Interviewer: The design is an 80-residue minibinder against the phosphatase NudJ from Gammaproteobacteria.

The target sequence is: MTFCPHNTVAVVVEQPAELKTPGDITQRFLIVEEISDGRQVFNQPAGHLEKGETLLQAALRETLEETAWQISLTGCLGQYQYTSPDNGECYLRTCFVGRALSHDPALKLDADIVQTHWLSQQELQQRQAELRSPLVMQVINDYLQGRVYPLNSVQHID

The starting design is: GASSAEQDEARLAALFAQLEALEEELARSGGDEDAEDLAIQIEALEQLIEMYQRRRGRRRRRRRRRRRSRFARFFFFFSQ

Predicted structure:
Amino acid sequence: MTFCPHNTVAVVVEQPAELKTPGDITQRFLIVEEISDGRQVFNQPAGHLEKGETLLQAALRETLEETAWQISLTGCLGQYQYTSPDNGECYLRTCFVGRALSHDPALKLDADIVQTHWLSQQELQQRQAELRSPLVMQVINDYLQGRVYPLNSVQHID
Amino acid sequence: GASSAEQDEARLAALFAQLEALEEELARSGGDEDAEDLAIQIEALEQLIEMYQRRRGRRRRRRRRRRRSRFARFFFFFSQ
Repeated sequence: MTFCPHNTVAVVVEQPAELKTPGDITQRFLIVEEISDGRQVFNQPAGHLEKGETLLQAALRETLEETAWQISLTGCLGQYQYTSPDNGECYLRTCFVGRALSHDPALKLDADIVQTHWLSQQELQQRQAELRSPLVMQVINDYLQGRVYPLNSVQHID
Repeated sequence: GASSAEQDEARLAALFAQLEALEEELARSGGDEDAEDLAIQIEALEQLIEMYQRRRGRRRRRRRRRRRSRFARFFFFFSQ
């Protein structure tokens, strides 16, 4: 049997200034609160690559389906490999950066999605035990350090 | 839940709305790099939309072929 990691995408979306109270300079990020194995956990918009999709397509689709936000992708943070100590599953996660364009409030979200949030790095640290994995905080830290590559660092070849 | 066909239709409707949002953002774009990145994503979304449209078309063609197959047997039977 061939080893097959979970091939996933995620997107860091920083809160646009239009959604902030005037004078609020706190950087906040789009975060999904979801039910996983009976627990509420916090994650970026994220999910598995589906058959027939490119990584860019999956990133746009997952963000839309989990948060009802329409985004454009503006960069890439790279690939993160993580092996869960709980079940030994390997995740290969390609993380993108996106810009929020508009929210579609009529879009129905999956039943496992409790709600979405705009949370700061500090607020995420306060919820560290509830984060889906260590990748949630690592990806935010890398983004805040400016570790962003051009979007074309991820290419689909026909 | 929703059936696979209902999920595909909901995804298709949402993807069309997202394509419109990207096209509006491209129209507002002032930078060459932003426009290039947006154009790539518009094309990617168009391809994804087409994939779901083909799924819908295959289901319609299968139903039409079953009806045509029954019609052909019915017609053949009565033409003898």

How does it sit on the target?

Designer: It lays two helices against the surface. On the binder's first helix, Ala14 and Gln18 rest on target Leu64, with salt bridges to either side: binder Arg11 to target Glu50 and Glu65, and binder Glu25 to target Arg99. On the second helix, Gln41 hydrogen-bonds to the backbone of target Leu73, while Leu45 and Leu48 lie against target Leu60 and Gln57. These structures and every effect on binding are computed, judged from a prediction of the interface rather than measured.

Interviewer: The first trial is Q41N. What happens?

Designer: It outperforms the starting design in silico. Asparagine has the same amide as glutamine on a shorter side chain. It keeps the bond to the backbone of target Leu73, gives up contact with target Leu151 and adds a hydrogen bond to target Ser72, so the shorter reach seems to suit this site. Elsewhere, binder Leu15 settles on target Leu64, binder Ala14 gains a backbone hydrogen bond to target Gln70, and binder Arg11 switches its salt bridging to target Asp110. This becomes the working design.

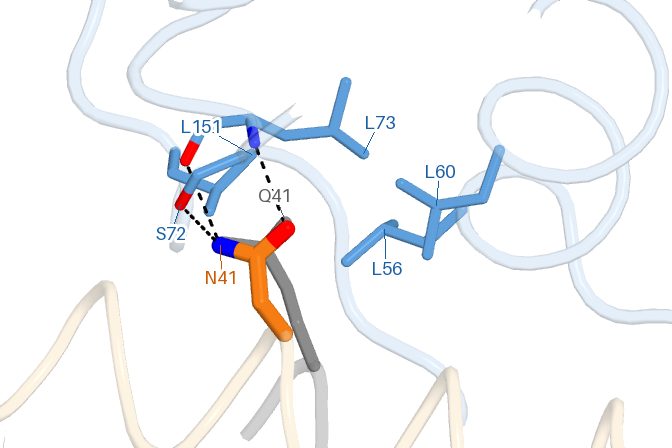
Q41N is shown near target Ser72, Leu73 and Leu151, with the old side chain gray, the new one orange and the target's residues blue. Dashes in these pictures mark polar contacts in a single prediction; the text counts only contacts that most of the models share.

Interviewer: What about D37I with N41I, both on the second helix?

Designer: That pair underperforms the working design in silico by a wide margin. Binder Asp37 lay against target Leu151, whereas Ile37 only grazes target Arg99. Binder Ile41 meets target Leu101, but its side chain cannot hydrogen-bond to target Ser72 or Leu73, and the binder shifts position. Losing that polar anchor is a plausible cause, though the two substitutions aren't separated.

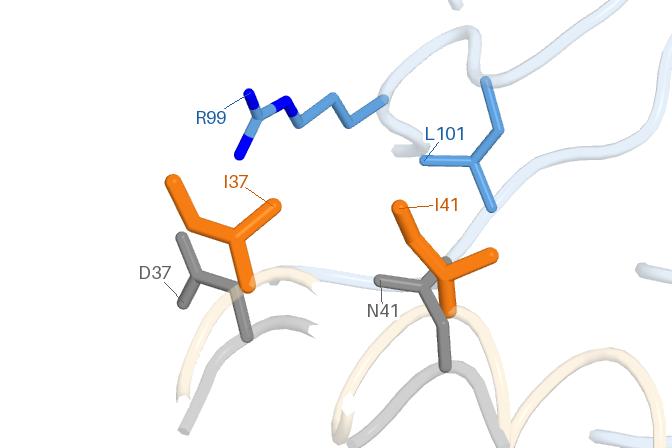
N41I and D37I are shown with target Arg99 and Leu101, the old binder laid onto the new pose.

Interviewer: And D37E together with L48A?

Designer: In silico, it underperforms the working design. Binder residue 37 moves from target Leu151 to Thr74. Binder Leu48 covered target Leu60 and Arg61 in the working design, but the small Ala48 hardly reaches target Gln57. The salt bridge from binder Glu25 to target Arg99 also goes. I suspect the lost hydrophobic bulk, but either substitution could contribute.

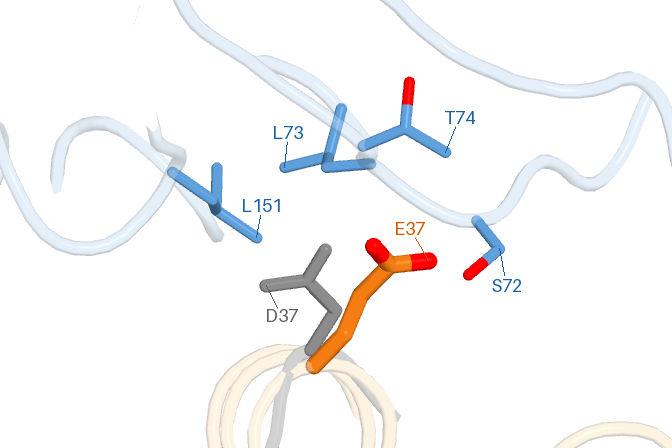
D37E is shown beside target Ser72, Leu73, Thr74 and Leu151.

Interviewer: How does A44Y fare?

Designer: It underperforms heavily in silico. Binder Ala44, on the second helix, just brushes target Leu56, Gln57 and Leu60. Tyrosine presses against both leucines, but the binder moves, and its first helix loses contacts with target Leu64, Ile71 and Leu101. The ring probably needs more room than the original pose allows.

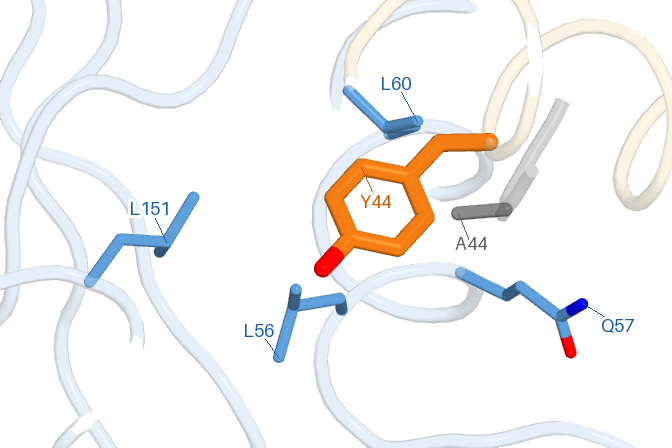
A44Y is shown among target Leu56, Gln57, Leu60 and Leu151.

Interviewer: Farther along that helix, what does Y52D do?

Designer: It comes out about level with the working design in silico. Binder Tyr52 leans on target Arg61 and hydrogen-bonds to target Glu65, while the short aspartate finds no lasting partner. The salt bridge from binder Arg11 to target Asp110 disappears too. Those contacts appear dispensable, but with nothing gained, Tyr52 stays.

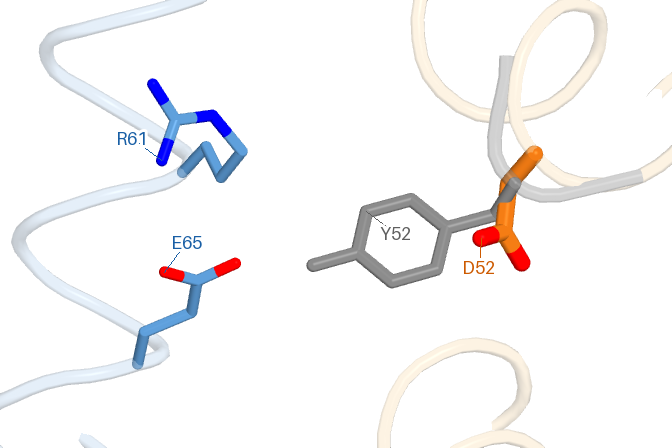
Y52D is shown with target Arg61 and Glu65.

Interviewer: Suppose D37E is paired with N41D?

Designer: The pair roughly matches the working design in silico and isn't kept. Both new carboxylates form salt bridges with target Arg99, and binder Asp41 still hydrogen-bonds to target Ser72, though no longer to the Leu73 backbone. The pose shifts and sheds the same first-helix contacts as with the isoleucine pair, so those losses alone don't decide the outcome. Here the new charge pairing may compensate.

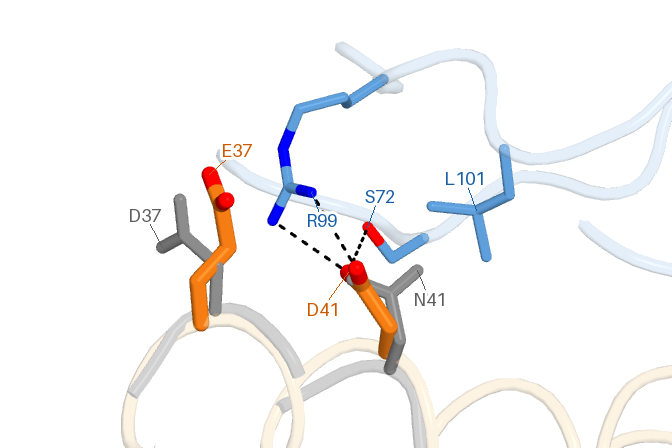
N41D and D37E are shown with target Ser72, Arg99 and Leu101, the old binder laid onto the new pose.

Interviewer: What comes of A44W?

Designer: This variant falls far behind, underperforming the working design in silico. Like tyrosine, tryptophan lies on target Leu56 and Leu60 where alanine made only glancing contact, and again the binder is displaced. It picks up a salt bridge from its Arg55 to target Glu65, evidently not enough. Both aromatic substitutions suggest that position 44 has little space.

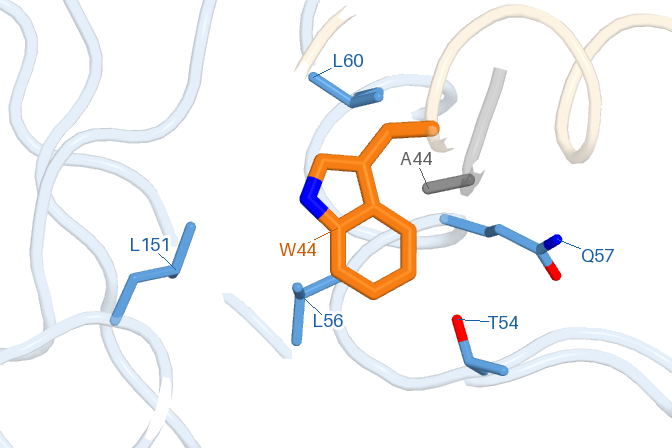
A44W is shown among target Thr54, Leu56, Gln57, Leu60 and Leu151.

Interviewer: On the first helix, how about A14N?

Designer: There is little change in silico, so Ala14 remains. The asparagine keeps the backbone hydrogen bond to target Gln70 and swaps alanine's contact with target Leu64 for a hydrogen bond to target Asp104. Nearby, binder Gln18 trades its bond to target Ile71 for one to Ser102. The gains and losses may simply cancel.

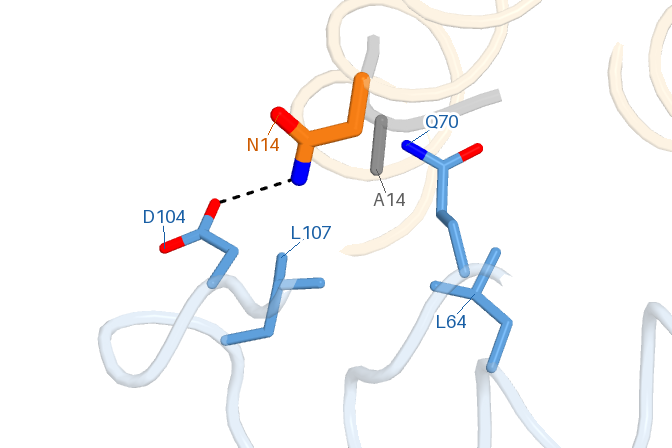
A14N is shown near target Leu64, Gln70, Asp104 and Leu107.

Interviewer: What about R11M with I40A?

Designer: Together they outperform the working design in silico. Binder Arg11 lay along target Leu64 and Glu65, bonding to the Lys108 backbone and to Asp110. Methionine drops those polar links, keeps the packing and adds target Leu107, which may suit a flexible, nonpolar side chain. On the second helix, Ile40 rested on target Leu151 and Asn152, whereas Ala40 only skims target Leu56 and Leu151, perhaps easing the fit. Binder Gln7 also gains a hydrogen bond to the backbone of target Lys108. Neither substitution can take the credit alone, and both join Q41N in the working design.

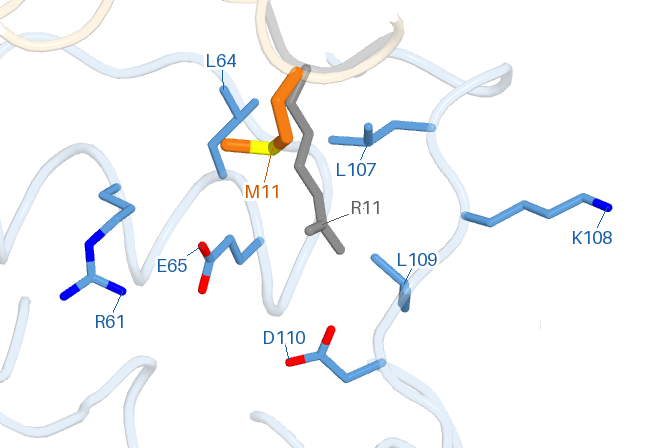
R11M is shown with target Arg61, Leu64, Glu65 and the stretch from Leu107 to Asp110.

Interviewer: How does Q7R do on that background?

Designer: It performs about the same in silico and is set aside. Binder Gln7, early in the first helix, bonds to the backbone of target Lys108. Arginine loses that bond and makes only faint contact with target Asp110. Despite the opposite charges, no salt bridge is predicted.

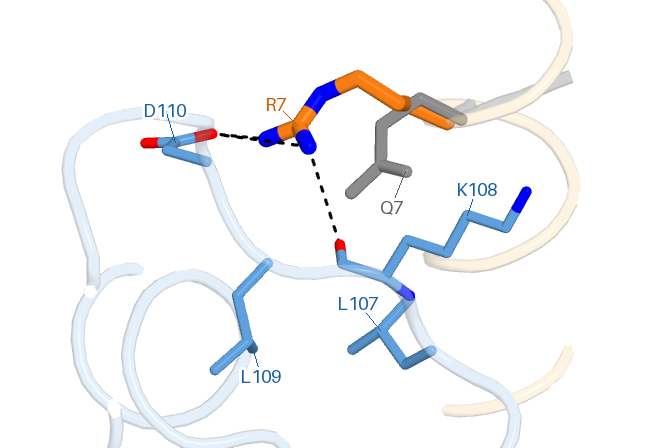
Q7R is shown beside target Leu107, Lys108, Leu109 and Asp110.

Interviewer: And Q7R combined with R67L?

Designer: In silico it's essentially a tie, and neither is carried forward. Binder Arg7 again exchanges the bond to target Lys108 for a light touch on Asp110. Binder position 67, far along the second helix, has no stable target contact as arginine or leucine, which probably explains why its charge matters little.

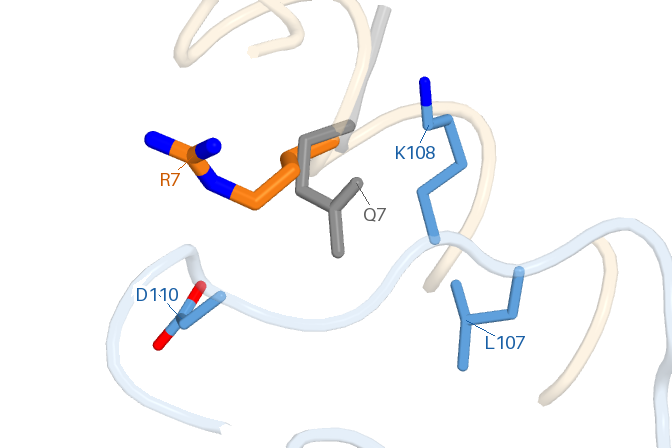
Q7R is shown with target Leu107, Lys108 and Asp110.

Interviewer: What if Q7R comes with L22V?

Designer: The result is on a par with the working design in silico, which stays as it is. Binder Arg7 holds no contact here. Binder Leu22, on the first helix, sits against target Ser72 and Leu101, and the shorter valine scarcely reaches them or Ile71. Snug packing there seems not to be essential.

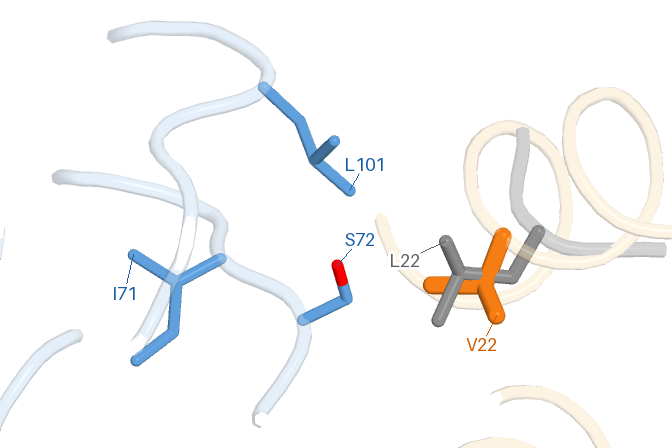
L22V is shown near target Ile71, Ser72 and Leu101.

Interviewer: D32R reverses a charge. What follows?

Designer: No real difference emerges in silico, so Asp32 is retained. It sits in the loop between the binder's helices, and neither side chain engages the target consistently. The charge is presumably too distant to matter.

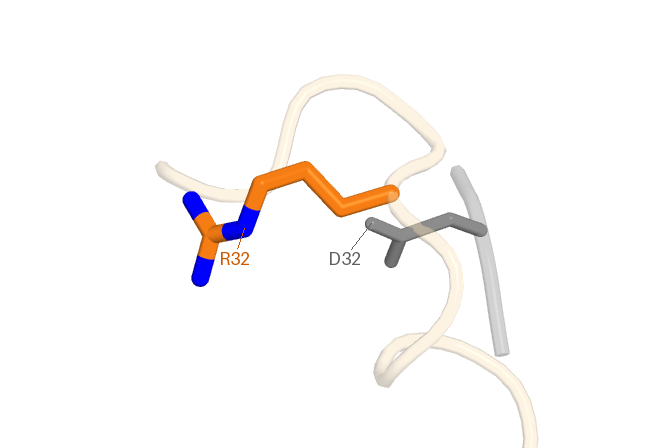
D32R is shown with no target residue close enough to be drawn.

Interviewer: How does Q18N compare?

Designer: It holds about even in silico and isn't adopted. On the binder's first helix, asparagine does what glutamine did, lying against target Gln70 and hydrogen-bonding to the backbone of target Ile71. This site appears to accept an amide of either length.

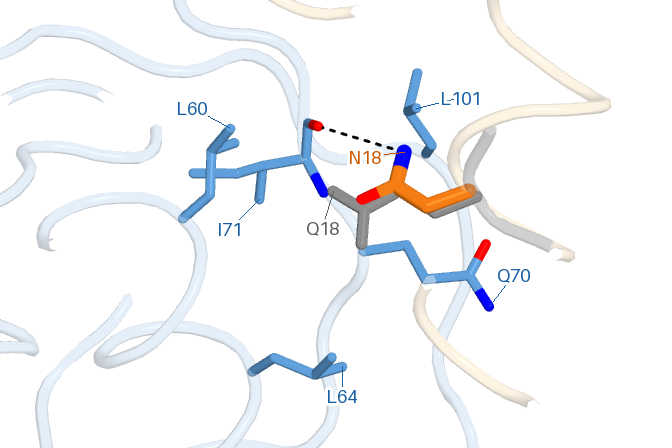
Q18N is shown among target Leu60, Leu64, Gln70, Ile71 and Leu101.

Interviewer: What about Q7R with M51K?

Designer: That combination is comparable to the working design in silico and is left out. Binder Arg7 loses glutamine's bond to target Lys108. On the second helix, Met51 had no firm contact, while Lys51 forms salt bridges with target Glu50 and Glu53 but also approaches the positive target Arg61. Repulsion, or the cost of pulling water off the charges, may offset the attraction.

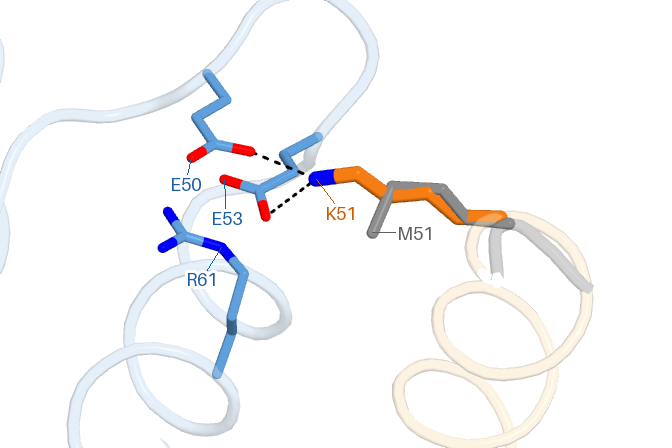
M51K is shown with target Glu50, Glu53 and Arg61.

Interviewer: And Q7R with F74L?

Designer: It neither outperforms nor underperforms appreciably in silico, so neither substitution is kept. Binder Arg7 again lacks the bond to target Lys108. Position 74, near the binder's C-terminus, makes no sustained target contact as phenylalanine or leucine, so there is probably little for it to change.

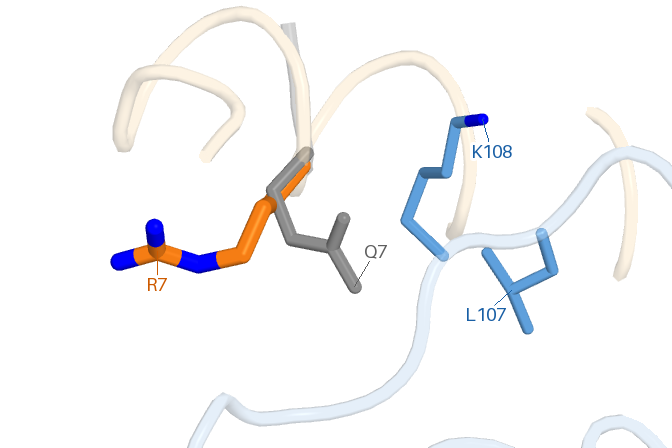
Q7R is shown next to target Leu107 and Lys108.

Interviewer: Which design is best overall?

Designer: The one carrying R11M, I40A and Q41N. It far outperforms the starting design in silico, and its interface is predicted with confidence.

Its sequence is: GASSAEQDEAMLAALFAQLEALEEELARSGGDEDAEDLAANIEALEQLIEMYQRRRGRRRRRRRRRRRSRFARFFFFFSQ

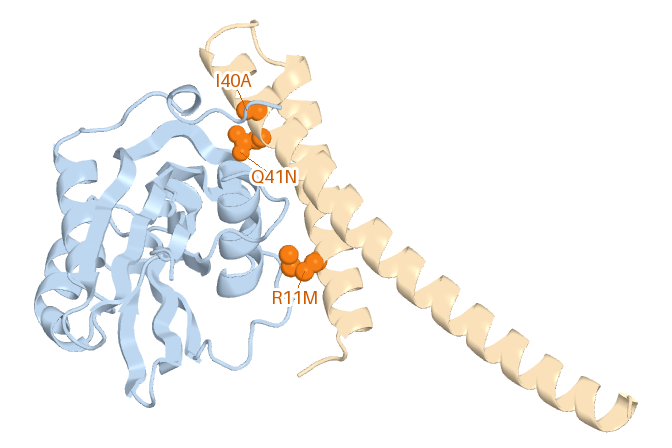
The whole final complex is shown with the target pale blue, the binder pale orange and the side chains that differ from the start as orange spheres.

Interviewer: So what does this target want from a binder?

Designer: The predictions favor nonpolar side chains over the target helix bearing Leu60 and Leu64. Binder Met11, Ala14 and Leu15 gather around target Leu64, binder Leu45 covers target Leu60, and binder Leu48 lies across target Gln57 and Arg61. Methionine at 11 is favored together with alanine at 40.

Beside that patch, the predictions favor polar groups facing the target strand from Gln70 to Leu73: an amide of either length at binder position 18, and a short hydrogen-bonding side chain, such as asparagine, at 41. Binder Glu25 supplies a negative charge for target Arg99, and binder Glu36 bonds to target Asn152. The hydrogen bonds from binder Gln7 and Tyr52 look optional.

The predictions argue against large aromatic rings at binder position 44, isoleucines at 37 and 41 together, and trimming Leu48 to alanine alongside D37E. Extra charges at the rim and substitutions away from the interface bring no clear predicted gain in binding.